A valine flanked by two glutamates offers a small hydrophobic foothold on a highly charged helix of the target, a glutamyl-tRNA amidotransferase from Acidobacteriota (the sequence may be just one domain of it). The binder modelled against this helix is a nanobody.

Target sequence: MNLAEKIQSDLVEAMRAKDELRLSVLRGIKSAIKLKEVEKIRTLDESETIQILQTLVKQRKESIEQFTKGNRPELAAKETKELGIIESYLPRGATEAEMDAAISKAIAETAANSMKQMGAVVKAAKSALQGKTVDGKILSDRVREHLSKLG

Starting nanobody: EVQLVESGGGLVRAGGSLRLSCAASLRISDNIDLVMGWFRQDPGKEREFVAAIDMEEGGASYPDSVKGRFTISKDNARNAVYLQMNNLKPEDTAVYYCAVVLRDPPYNRARIYWGQGTQVTVSS

Predicted complex (target, then binder):
């Protein structure tokens, strides 16, 4: 079952369960997919569907930040729940242990000994984490942390 | 089979406005996802996406070239969509085609139907 089929199946289930928040989120995802398919005059592949989900995730993260800055924690909480639903369709995020292992391997592979090799280490670590979701800023910060311990 | 009838094209000066209409003459069964939209084409060029609207959820999509100037809207009672085109520019000159995109859930394949097209000409 591909991702679009999973989303459609879960939408039907949310309707039956009368889960209004989940239903609203899933309808939004389905609509974004349908609109993009019209633009392209073809169905989307799995990678394109993931890109739509990632865009929706970024939008929710931006809204959470704005509502938090504006002292609207109730709105930020709602966006956080929506974010969780959307993220459940993305590949699993890398754990801290997985990131640390990938960074250690990348340091060894690049023979890194300082911050000067940070770009090379980040690139190699991303390759080692292929197939898992990784926030680029989090990975970069963690690489910096590992490299600082070498100095 | 879906039949689409566009109207509202014509000649307008740059900066002017036009409103295109498209009505679909077919009953759509419940379980079919329906998106309607507009494309445009100059002779000898590829058809360009202009706007689309989800007929159930109401969400709309536009390319950057028309965002902020064009607005798509729907009337589900008439199976119709409208394209309000404001601040028209000579480069908006084209034949505008209405499109209906149906998705049959069991097959997960989109089918697209095109109207006959309506000419929009924007003069300097």
């Amino acid at each position: 079952m591909n991702l679009a089929e999973k989303i459609q199946s879960d939408l039907v289930e949310a309707m039956r369960a009368k889960d209004e928040l989940r239903l609203s989120v899933l309808r939004g995802i389905k609509s974004a997919i349908k609109l993009k398919e019209v633009e392209k005059i073809r169905t989307l592949d799995e990678s394109e569907t993931i890109q739509i989900l990632q865009t929706l995730v970024k939008q929710r993260k931006e809204s959470i930040e704005q509502f938090t800055k504006g002292n609207r924690p109730e709105l930020a909480a709602k966006e956080t729940k929506e974010l969780g639903i959307i993220e459940s369709y993305l590949p699993r995020g890398a754990t801290e242990a997985e990131m640390d292992a990938a960074i250690s391997k990348a340091i060894a592979e690049t023979a890194a000994n300082s911050m000067k090799q940070m770009g090379a280490v980040v690139k190699a670590a991303k390759s080692a984490l292929q197939g898992k979701t990784v926030d680029g800023k989090i990975l970069s910060d963690r690489v910096r942390e590992h490299l600082s311990k070498l100095g | 089979e879906v039949q689409l009838v566009e109207s509202g094209g014509g000649l307008v000066r740059a900066g002017g406005s036009l409103r295109l209409s498209c009505a679909a003459s077919l009953r759509i069964s419940d379980n079919i996802d329906l998106v309607m939209g507009w494309f445009r084409q100059d002779p000898g060029k590829e058809r360009e996406f202009v706007a689309a609207i989800d007929m159930e959820e109401g969400g709309a999509s536009y390319p950057d070239s028309v965002k902020g100037r064009f607005t798509i809207s729907k009337d589900n009672a008439r199976n119709a969509v409208y394209l309000q085109m404001n601040n028209l520019k000579p480069e908006d000159t084209a034949v505008y085609y209405c499109a209906v995109v149906l998705r049959d859930p069991p097959y997960n394949r989109a089918r697209i139907y095109w109207g006959q097209g309506t000419q929009v000409t924007v003069s300097s």

All structures and binding outcomes here are computational estimates, and none has been measured. Residues are numbered sequentially along each chain, not by an antibody scheme.

The target's valine, Val38, starts out against the nanobody's Val35 in CDR1, Phe39 in the framework and Val101 in CDR3. Around it, binder residues Asp33, Asp54 and Arg103 form salt bridges with the target's Lys30, Lys34 and Glu37, respectively. Just past the helix, target Ile41 lies in a loop and meets binder Phe39 and Ile112. Each design is compared with the parent sequence, meaning the best so far, and only an improvement is carried forward.

D33N, in CDR1, gives a predicted loss. Asp33 pairs with target Lys30 and rests against target Lys34. Asparagine is nearly the same size but has no charge, so the missing salt bridge is a plausible cause. The new complex cannot be modelled with confidence, which leaves the asparagine's contacts unknown.

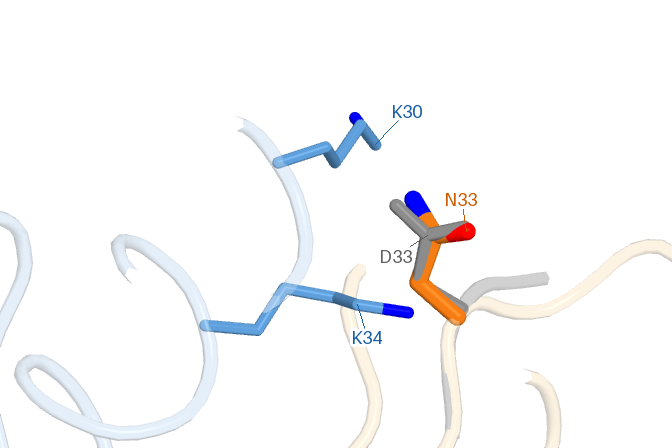
D33N beside target Lys30 and Lys34, with the old side chain in gray, the new one in orange and target residues in blue. Each close-up shows one of several predicted models, with close polar atoms joined by dashes; the text counts only contacts that most of the models share.

With A52Q, in CDR2, the nanobody is far less likely to bind, by the model. Ala52 only grazes target Leu35 and Val38, which might look like an invitation to add something longer. Yet no reliable placement emerges with glutamine, suggesting that the space is too tight or too hydrophobic for it.

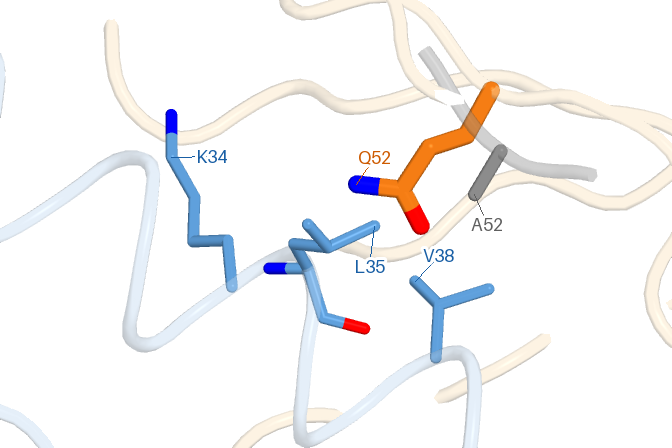
A52Q with target Lys34, Leu35 and Val38.

A52K produces a large predicted loss. Lysine puts a long, charged chain where alanine's methyl group sits near target Leu35 and Val38, and the binding arrangement is again uncertain. Since a neutral and a positive replacement fare alike, size may be the shared problem.

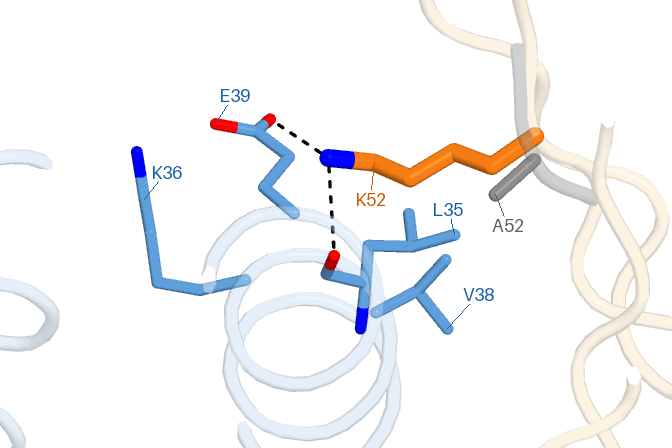
A52K with target Leu35, Lys36, Val38 and Glu39.

V35I, in CDR1, leaves predicted binding about the same. Val35 lies against target Val38, and isoleucine's extra carbon extends the contact to target Lys34 and Leu35. Touching more of the helix does not necessarily make a better design, and the parent sequence keeps valine.

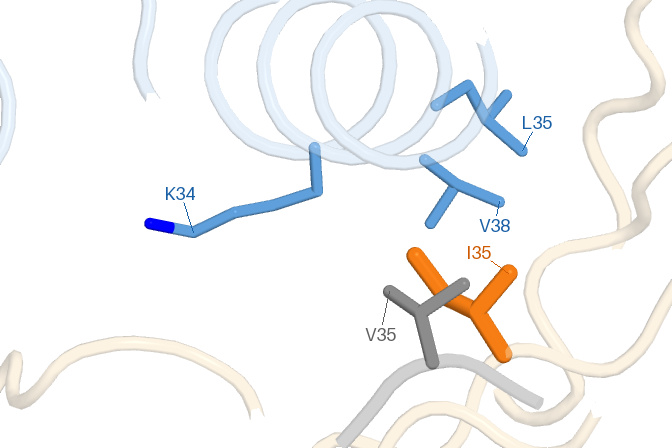
V35I alongside target Lys34, Leu35 and Val38.

D33E brings a predicted gain. Glutamate preserves the salt bridge to target Lys30 and also packs against that lysine, while giving up aspartate's packing on target Lys34. Read together with D33N, this suggests that the negative charge matters and that a longer side chain presents it more comfortably. Glu33 enters the parent sequence.

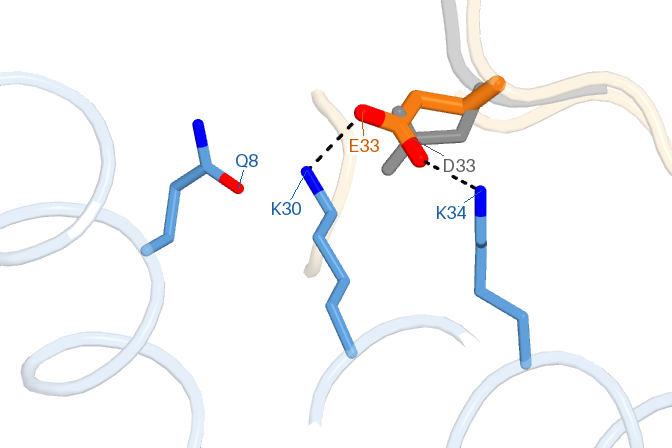
D33E with target Gln8, Lys30 and Lys34.

I112M, in CDR3, makes no appreciable difference to the prediction. In the current parent sequence, Ile112 only brushes target Ile41. Methionine makes fuller contact there, and binder Glu33 settles against target Lys34. Either hydrophobic side chain appears acceptable, and Ile112 stays.

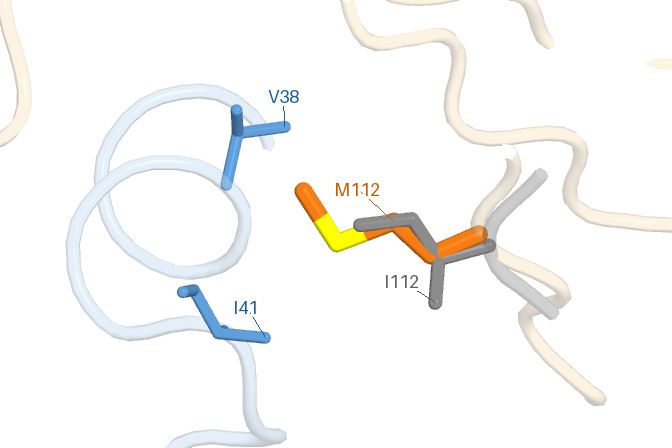
I112M near target Val38 and Ile41.

The G59Y/V101M design is more likely to bind, by the model. In CDR2, Gly59 hardly reaches target Leu35, whereas tyrosine lies against target Ser31. In CDR3, Val101 meets only target Val38, while the longer, flexible methionine spans Glu37, Val38 and Ile41. Binder Ile112 also closes onto that isoleucine. Better coverage of the hydrophobic patch could explain the gain, though this design cannot divide the credit between the substitutions. Both are carried forward.

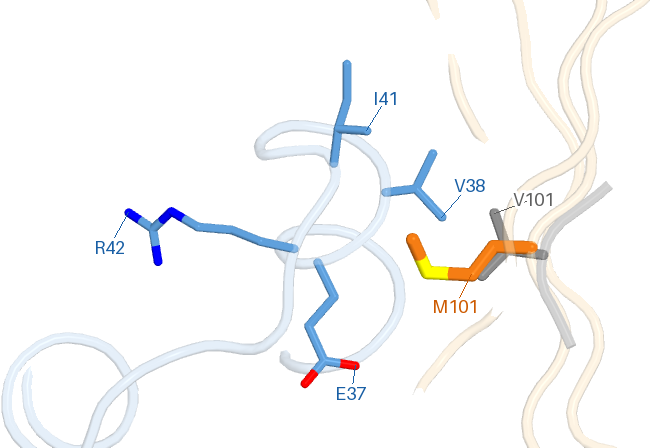
V101M with target Glu37, Val38, Ile41 and Arg42.

A52M/M101L leads to a large predicted loss. In the parent sequence, Ala52 now sits against target Val38, and Met101 covers target Glu37, Val38 and Ile41. The variant has no trustworthy structure to compare with these contacts. Crowding at position 52 would agree with the glutamine and lysine results, but the branched leucine at 101 may also contribute.

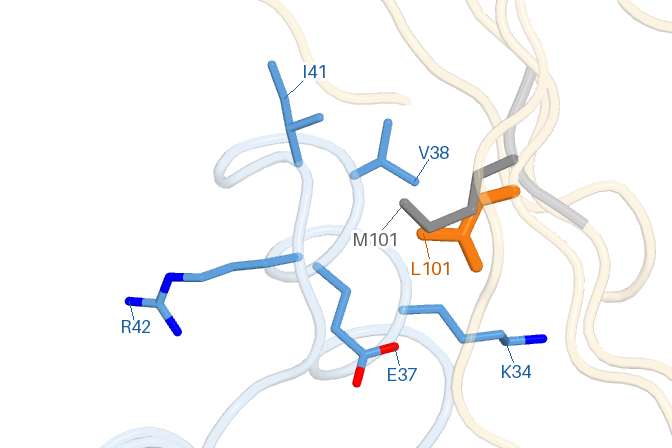
M101L among target Lys34, Glu37, Val38, Ile41 and Arg42.

A110N, in CDR3, yields a predicted gain. Alanine makes only marginal contact with target Thr43, whereas asparagine forms a hydrogen bond with target Glu37. An amide is a good donor to a carboxylate, so this bond may account for the benefit.

Other contacts shift too. Binder Glu33 adds a salt bridge to target Lys34, and Met101 trades target Ile41 for Lys34. Binder Arg103 comes close to target Lys30, a potentially unfavorable meeting of positive charges. Asn110 joins the parent sequence.

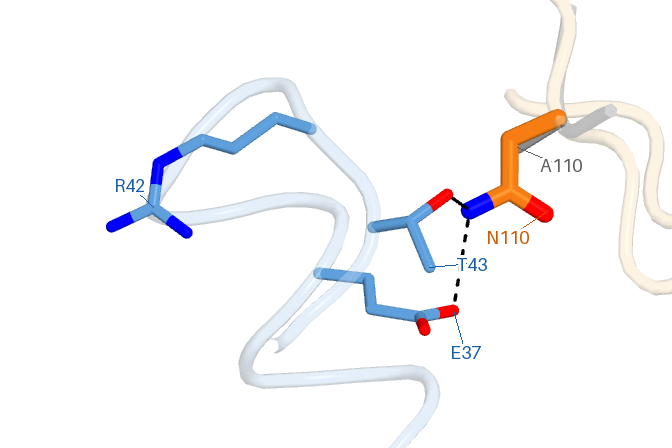
A110N beside target Glu37, Arg42 and Thr43.

V35F/Y59D makes binding much less likely, by the model. Beforehand, Val35 rests on target Lys34 and Val38, and Tyr59 on target Ser31; afterward, the nanobody cannot be placed reliably. A phenyl ring may be too bulky where isoleucine fits, or aspartate may be a poor substitute for tyrosine's broad surface. The two effects cannot be separated here.

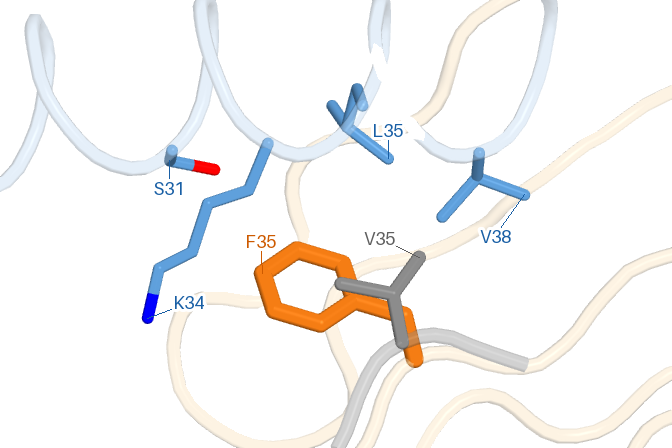
V35F with target Ser31, Lys34, Leu35 and Val38.

For A60S/I112Q, the outcome is a large predicted loss. Position 60, in CDR2, only skims target Leu35 as either alanine or serine. At 112, glutamine loses most of isoleucine's contact with target Ile41. Elsewhere, the salt bridge from binder Glu33 to target Lys34 gives way to simple packing, Ala52 leaves target Val38, and Met101 leaves target Lys34. The contacts cast suspicion on position 112, but a paired change cannot establish that.

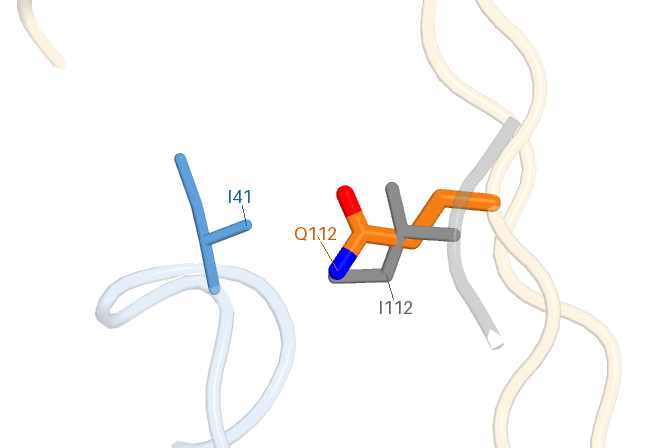
I112Q next to target Ile41.

D54Q/E56Q, in CDR2, results in a large predicted loss. Asp54 forms a hydrogen bond with target Ser31 and a salt bridge with target Lys34, while Glu56 scarcely meets that lysine. The substitutions remove negative charge facing a basic stretch of helix, and no dependable pose is found. Asp54 seems the more costly residue to lose, although neither is changed alone.

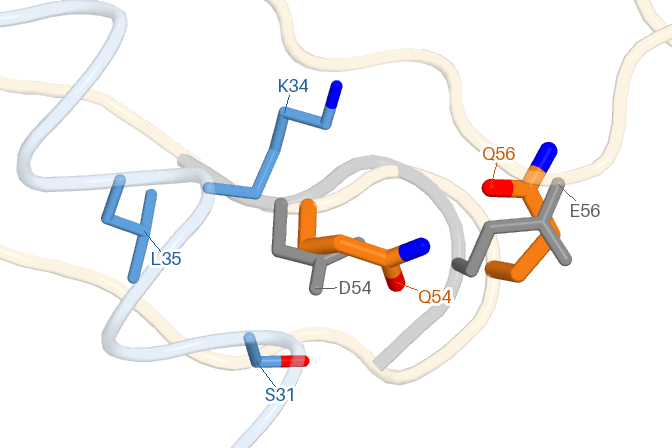
D54Q/E56Q with target Ser31, Lys34 and Leu35.

V35T is about as likely to bind as the parent sequence, by the model. Threonine keeps valine's contact with target Val38 but not with Lys34, and binder Met101 shifts from target Lys34 back to Ile41. Valine, isoleucine and threonine all branch at the beta carbon, so a compact, branched shape may matter more here than strict hydrophobicity. Val35 is retained.

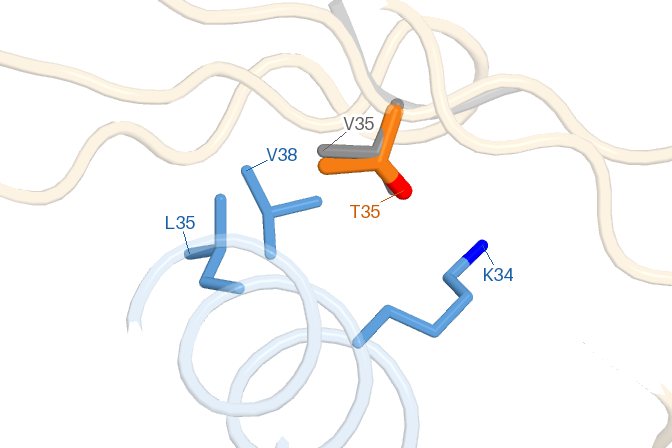
V35T alongside target Lys34, Leu35 and Val38.

I112Q on its own gives a large predicted loss. Glutamine again makes only glancing contact with target Ile41, and the same changes follow at binder Glu33, Ala52 and Met101. This substitution is therefore enough to produce the kind of loss seen with A60S/I112Q. Methionine, of similar length, is tolerated in an earlier parent sequence, which points to glutamine's polarity as the likely problem.

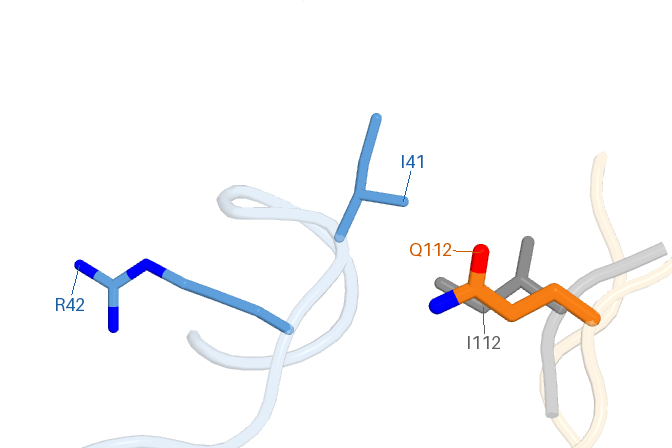
I112Q with target Ile41 and Arg42.

M101V, a return to the starting residue, leaves the nanobody less likely to bind, by the model. Methionine reaches target Lys34, Glu37 and Val38, but valine keeps only Val38. Binder Phe39 also loses contact with target Glu39. This design isolates a benefit of Met101, probably its reach along the helix, while the contribution of Tyr59 remains unresolved.

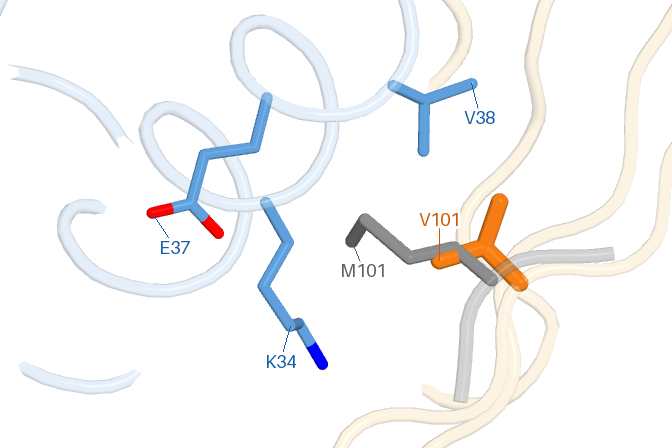
M101V with target Lys34, Glu37 and Val38.

M101K/I112K comes out as a large predicted loss. Lys101 forms a salt bridge with target Glu37 and still touches Val38, Lys112 stays against target Ile41, and binder Tyr59 picks up target Gly28. However, target Lys34 loses its salt bridge to Glu33 and its packing with binder positions 35, 101 and 103. The new ion pair may not repay those losses or the cost of holding charges against hydrophobic residues. Neither substitution can be blamed individually.

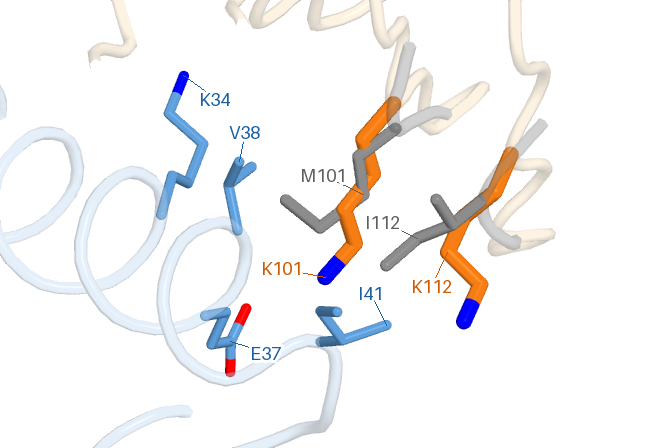
M101K/I112K with target Lys34, Glu37, Val38 and Ile41.

The best design overall carries D33E/G59Y/V101M/A110N. By the model, it is far more likely to bind than the starting nanobody, and its interface is predicted with moderate confidence.

Final sequence: EVQLVESGGGLVRAGGSLRLSCAASLRISDNIELVMGWFRQDPGKEREFVAAIDMEEGYASYPDSVKGRFTISKDNARNAVYLQMNNLKPEDTAVYYCAVMLRDPPYNRNRIYWGQGTQVTVSS

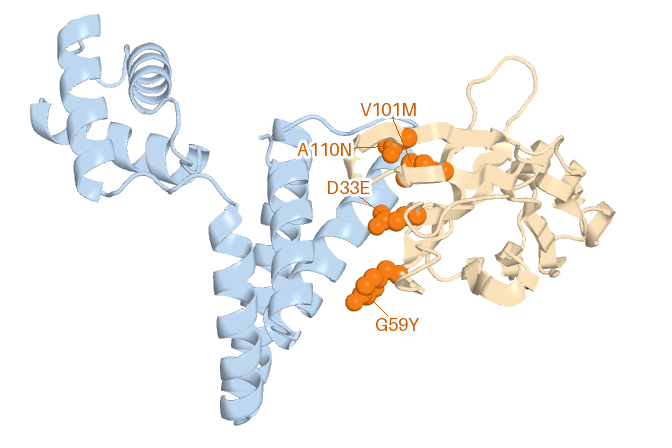
The whole final complex, with the target in pale blue, the binder in pale orange and the side chains that differ from the start as orange spheres.

The predictions favor a binder that covers the target's Val38 and Ile41 with nonpolar side chains. Methionine does better than valine at binder position 101, and either isoleucine or methionine suits 112. Position 35 accepts valine, isoleucine or threonine, while 52 does best as a small alanine. Framework residues Phe39 and Trp114 also contact this patch, though neither is varied.

Around the patch, the predictions favor polar partners matched to the target. Binder Glu33 and Asp54 offer negative charge to the stretch bearing Lys30 and Lys34, and the untested Glu57 pairs with target Arg27. Target Glu37 takes a hydrogen bond from Asn110 and a salt bridge from Arg103.

The predictions argue against long side chains at binder position 52, a neutral amide at 33 and glutamine at 112. With less certainty about the individual causes, they also disfavor neutralizing 54 and 56 together, combining phenylalanine at 35 with aspartate at 59, and placing lysines at both 101 and 112.